# Fitting a minibinder to a helix-turn-helix protein

The target is a DNA-binding protein containing a helix-turn-helix domain, and this sequence may be just one domain of it: MKVQLENLVLHMYKTGIGYSEAVREFEKGFILTVLQGQKGNQVRAAQDLGMHRNTLRRMIHCLQIDIQPIRAVARRRPPQHALLDSPKKTERAL

The starting design is an 89-residue minibinder: SREERNLRKFLRDFRVDLRQFRREARQIIRELRRTGDKREAFEALGFAMEEFMDGLRLDYKTYGPSERVFERGRRIFQRNVARTIRLIQ

Folding the sequences together gives this model.
């Protein structure tokens, strides 16, 4: 972990990323990772981050993070099993 | 007093959370009107309800308002949920 982080920071420095931009990108990446792990639940994500959920909400706004795609991926989708019942119809048709 | 400060914090967080829930509910209804997908709308509502109740229970534990205050908050939330369910159905 420590060596990998040091290598990332060195790489960002060598590519000319400004300090404020680098901090913002790290914050965004970290917050996104925690939100994805909590399936977009901001209360649980804030607990994992060790901050109040109102603080997390402000950071999400400032970092322009869209929660809805994260929640949409996490939500159950109906399976397309209705089309898979076609083997039963095919078998009957024979 | 400490009790008064904690009650103010509970009510502040409740109001913020309820506003966020109402915003989410409006988005769920807009998406339902666009797609017609009631199953997705109920699933999204379930997610929003779980998130809200996680916050309310956490604040109850953290700030220690009376049981009566907590139950009043829960009833207000439940009315908002019922309204949203009627709009989905």

The site on the target includes loop residues Lys39, Gly40, Asn41 and His52, along with a helical surface carrying Arg44, Arg53, Arg57, Arg71 and Arg75. The binder faces it with helices 1 and 2. Each round makes one mutation in the template, meaning the best design so far. All structures and changes in binding described here are computed, not measured.

## Helix 2 against the target

Round 1 makes Phe47Ser in helix 2, where the binder's aromatic ring rests against the target's Gly40, Asn41 and Arg71. Predicted affinity falls sharply, and the template stays as it is. The variant has no reliable modelled pose, so its contacts are unknown. Serine is probably too small to cover the surface the ring did.

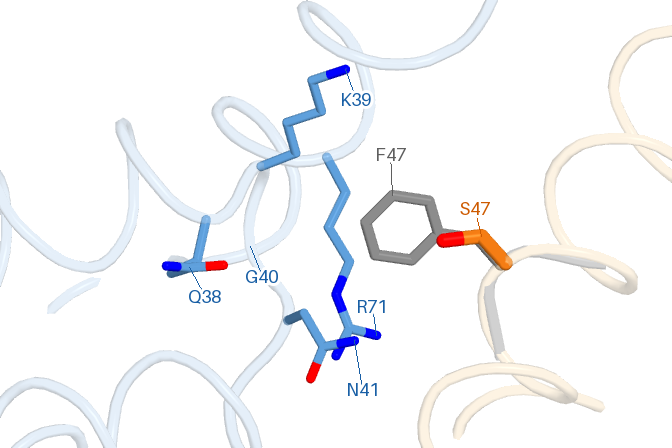
Phe47Ser laid onto the template's pose near Gly40, Asn41 and Arg71, with the old side chain gray, the new one orange and target residues blue. Only one of the repeated predictions is pictured each time, with dashes for its possible hydrogen bonds; a bond that most other predictions lack is treated as absent in the text.

Round 2 tries Asp59Glu, lengthening a helix 2 residue that forms a salt bridge with the target's Arg53. Computed binding goes down a long way, and the mutation is dropped. Again the binder cannot be placed with confidence. Since the charge is unchanged, the likely problem is geometry: glutamate's extra methylene adds reach and flexibility.

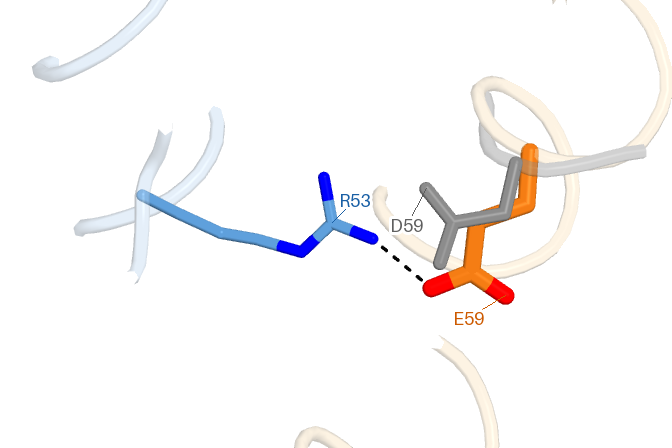
Asp59Glu beside the target's Arg53.

In round 3 the mutation is Asp54Leu. This aspartate hydrogen-bonds to the target's Asn41, lies against Val43 and pairs with Arg44. Predicted affinity decreases, so the aspartate stays. Leucine touches Val43 and Arg44 but can make neither the hydrogen bond nor the salt bridge, and its nonpolar contact apparently does not repay that loss.

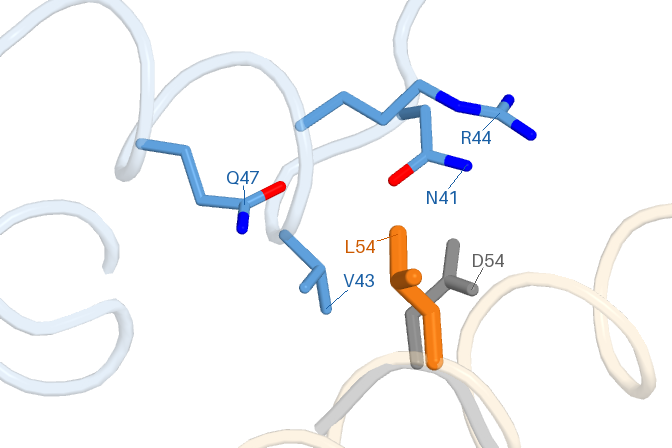
Asp54Leu with the target's Asn41, Val43, Arg44 and Gln47.

Round 4 brings Glu43Ala, at a helix 2 position that leans on the target's Arg76 without forming a salt bridge. Predicted affinity rises substantially, and this design becomes the template. The alanine only grazes Arg75, so new contacts hardly explain the gain. Perhaps a long side chain gets in the way here, while alanine takes little room and favors a helix.

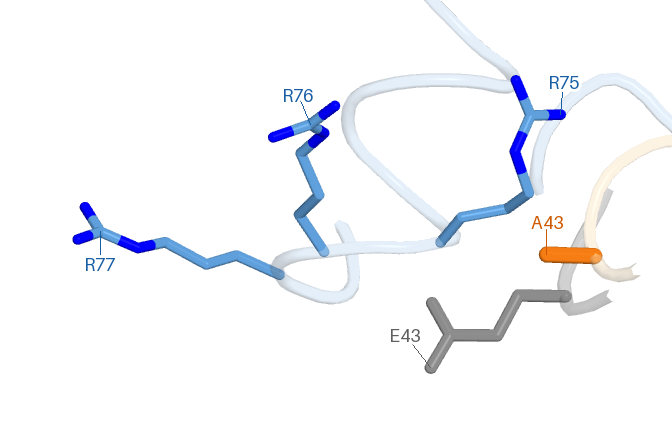
Glu43Ala near the target's Arg75, Arg76 and Arg77.

## Helix 1 beside Gln68

Round 5 turns to helix 1 with Gln27Arg, replacing a residue that just brushes the target's Gln68. The mutation is predicted to strengthen binding and joins Ala43 in the template. Arg27 lies along Gln68 and hydrogen-bonds to it, which seems to outweigh sitting near the target's positive Arg75. Meanwhile, the binder's Phe47 trades contact with Ala74 for contact with Gly40.

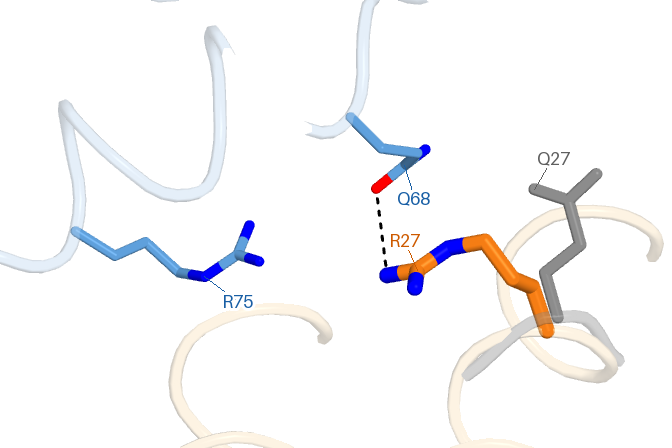
Gln27Arg with the target's Gln68 and Arg75.

One helical turn away, round 6 makes Glu24Arg. The glutamate has a hydrogen bond to the target's Gln68 and a salt bridge to Arg71. Computed binding goes down, and the template keeps Glu24. The new arginine presses against Arg71, the pose shifts, and the binder's Arg27 loses its hydrogen bond to Gln68. Contacts gained by the binder's Phe47 and Glu51 apparently cannot offset the lost polar bonds and the meeting of like charges.

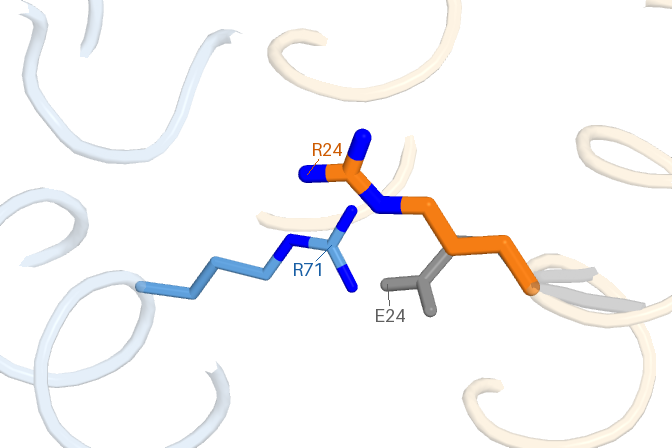
Glu24Arg beside the target's Arg71, with the template laid onto the new pose.

## Along the length of helix 2

Round 7 tests Met49Arg, at a position with no lasting contact with the target. Predicted affinity is essentially unchanged, and the mutation is not carried forward. Arginine finds no steady partner either, which probably explains why such a different side chain matters so little.

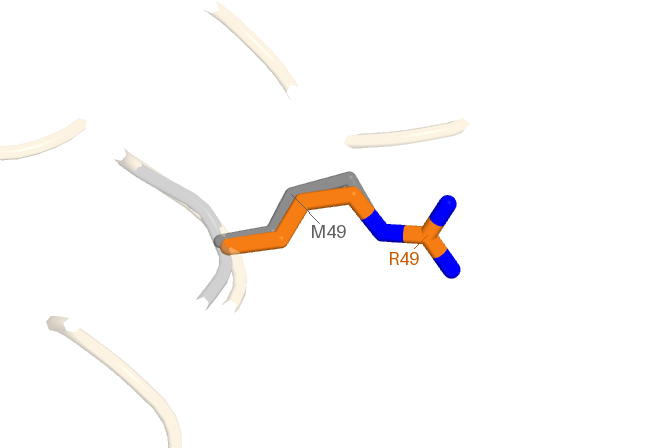
Met49Arg, with no target residue close enough to draw.

Round 8 applies Glu40Arg to the binder's salt-bridge partner for the target's Arg75. Predicted affinity decreases steeply, so the template is retained. Arg40 makes no consistent contact with the target, and the binder shifts. Losing the charge pair is the likely cause, perhaps made worse by adding positive charge near an arginine-rich stretch.

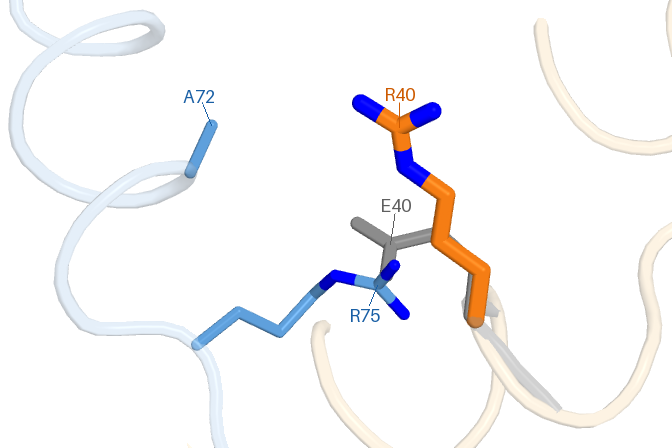
Glu40Arg near the target's Ala72 and Arg75, with the template laid onto the new pose.

The round 9 mutation is Glu51Asn. The glutamate sits against the target's Asn41, hydrogen-bonds to the backbone of Gln42 and forms a salt bridge with Arg71. This swap is predicted to weaken binding greatly and is set aside. The shorter, neutral asparagine preserves the Asn41 contact and the backbone bond, which points to the missing Arg71 salt bridge as the main cost.

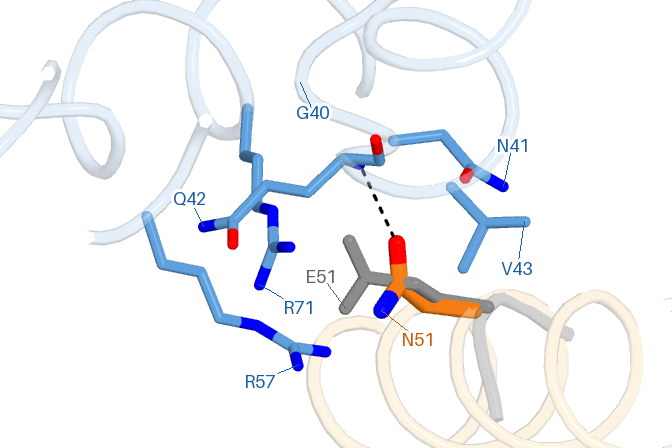
Glu51Asn among the target's Asn41, Gln42 and Arg71.

Next door, round 10 introduces Glu50Trp in place of a salt bridge to the target's Arg44. Predicted affinity falls, and Glu50 remains. Tryptophan lays its ring against Asn41 and Arg44. Aromatic rings can pair well with arginine, but here that contact seems to be worth less than a negative charge.

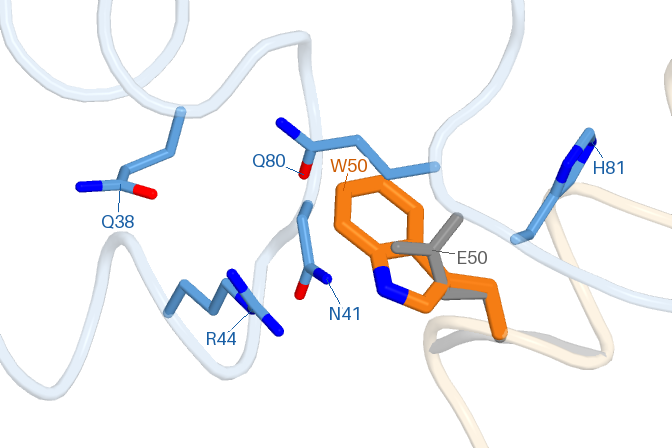
Glu50Trp with the target's Asn41 and Arg44, the template laid onto the new pose.

## Around the target's loops and Arg57

Round 11 makes Asp13Glu in helix 1, where the aspartate hydrogen-bonds to the target's His52 and Asn54. Computed binding goes down markedly, leaving the template unchanged. Glutamate bonds to the same partners, so the contacts alone do not explain the result. The pose does move, suggesting that the longer side chain keeps those bonds at the expense of the overall fit.

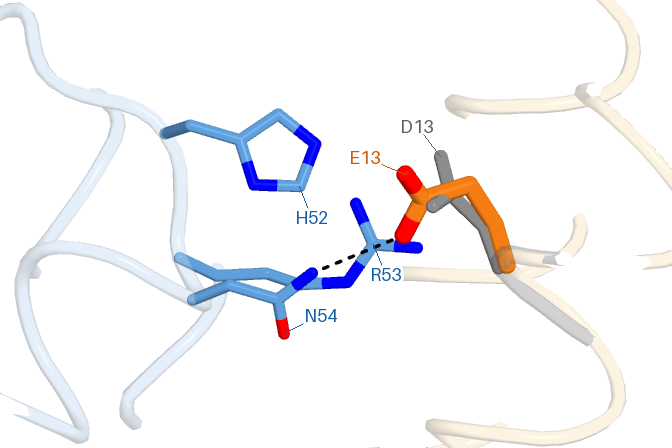
Asp13Glu near the target's His52, Arg53 and Asn54, with the template laid onto the new pose.

Round 12 tries Phe47Asn. In the current template, the ring covers the target's Lys39, Gly40, Asn41 and Arg71. A large decrease in predicted affinity follows, and the phenylalanine is kept. As with serine, no dependable pose emerges. Both replacements are smaller and polar, suggesting that the binder needs a broad nonpolar surface here to seat itself.

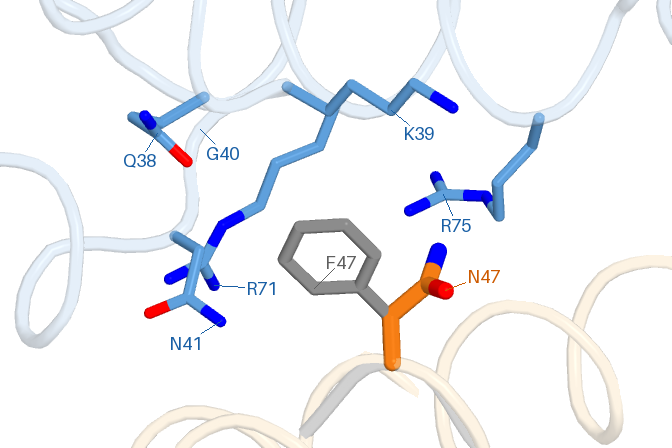
Phe47Asn laid onto the template's pose beside the target's Lys39, Gly40, Asn41 and Arg71.

For round 13, Gln20Arg replaces a helix 1 glutamine that rests on the target's Arg57. The mutation is predicted to weaken binding and is not adopted. Arg20 gains a hydrogen bond to Gln42 but still lies against Arg57, now with a like charge. The pose shifts, and the binder's Phe47 loses touch with Gly40 while picking up Ala74. Repulsion and displacement plausibly cost more than the new bond provides.

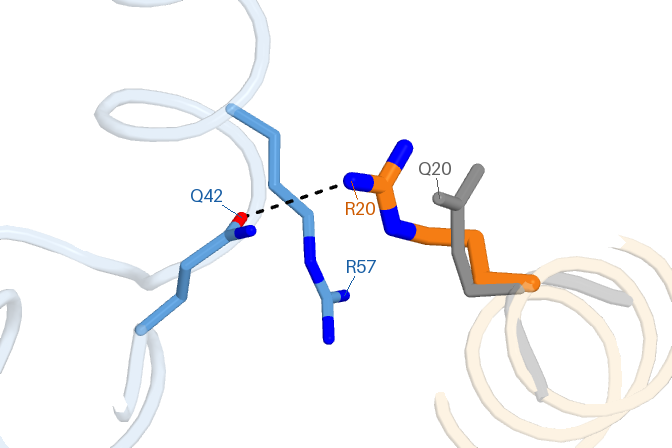
Gln20Arg with the target's Gln42 and Arg57, the template laid onto the new pose.

## Facing Arg75, Arg71 and Arg44

Round 14 makes Ala43Arg, at a binder position that now sits snugly against the target's Arg75. Predicted affinity falls a long way, so alanine stays. The arginine only skims Arg75 and Arg76, and the binder moves. Alanine has outperformed long side chains of both charges, which suggests that small size matters here, though repulsion may add to arginine's penalty.

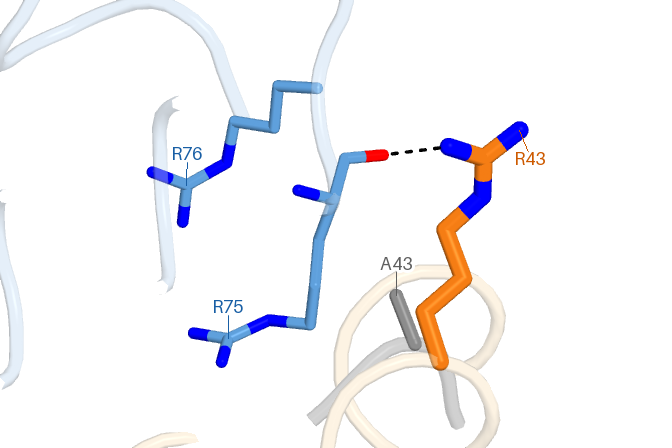
Ala43Arg beside the target's Arg75 and Arg76.

In round 15, Glu24Ala replaces the helix 1 glutamate that bonds to the target's Gln68 and Arg71. Computed binding goes down sharply, and the mutation is discarded. Alanine has no stable contact with the target. Since it brings no repulsion, the glutamate's own interactions appear to be valuable. Arginine may have cost less at this position because it at least maintained contact with Arg71.

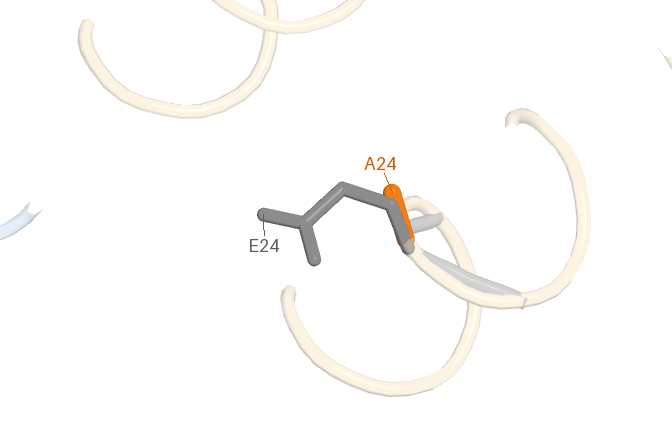
Glu24Ala with the template laid onto the new pose and no target residue close enough to draw.

Round 16 tests Glu50Lys on the binder glutamate paired with the target's Arg44. Predicted affinity decreases dramatically, and the template stands. The modelled pose is too uncertain to read contacts from. Lysine would both remove the salt bridge and bring a positive charge toward Arg44, a plausible reason it fares worse than neutral tryptophan.

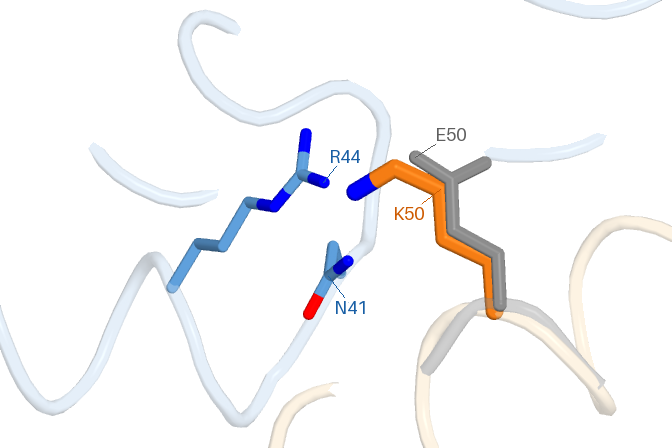
Glu50Lys laid onto the template's pose near the target's Asn41 and Arg44.

## The whole interface

The best design carries Glu43Ala and Gln27Arg. Its modelled interface is confident, and its predicted affinity is far higher than that of the starting design.

Its sequence is: SREERNLRKFLRDFRVDLRQFRREARRIIRELRRTGDKREAFAALGFAMEEFMDGLRLDYKTYGPSERVFERGRRIFQRNVARTIRLIQ

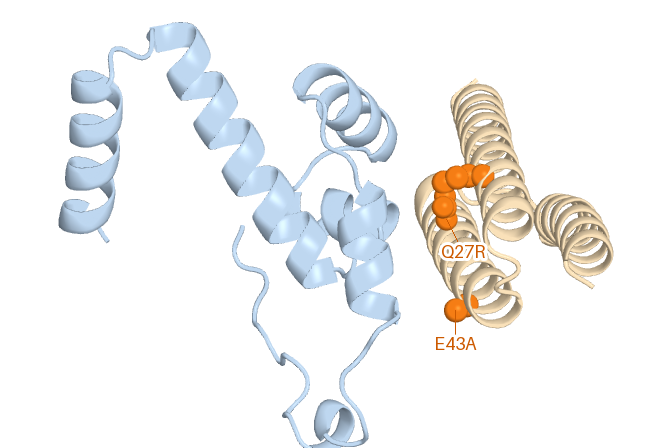
The final complex, with the target pale blue, the binder pale orange and the side chains that differ from the start shown as orange spheres.

The predictions favor a binder that meets this target's arginines with acidic side chains: Glu24 and Glu51 for Arg71, Glu40 for Arg75, Glu50 and Asp54 for Arg44, and Asp59 for Arg53. The binder's Asp17 also pairs with Arg53 and Arg57, although it is never varied. Length counts as well as charge, with aspartate preferred to glutamate at position 59 and at position 13, which faces the target's His52 and Asn54.

Among those acids, the predictions favor Phe47 against the target's loop from Lys39 to Asn41, a small residue at position 43 beside Arg75, and neutral glutamine over arginine at position 20 beside Arg57. Arginine helps at position 27, where it can hydrogen-bond to the target's Gln68, and makes little difference at position 49.

The changes to avoid, going by these predictions, are replacing Phe47 with a small polar residue, trading salt bridges for nonpolar contact, lengthening Asp13 or Asp59, and putting a positive charge at binder positions 20, 24, 40, 43 or 50.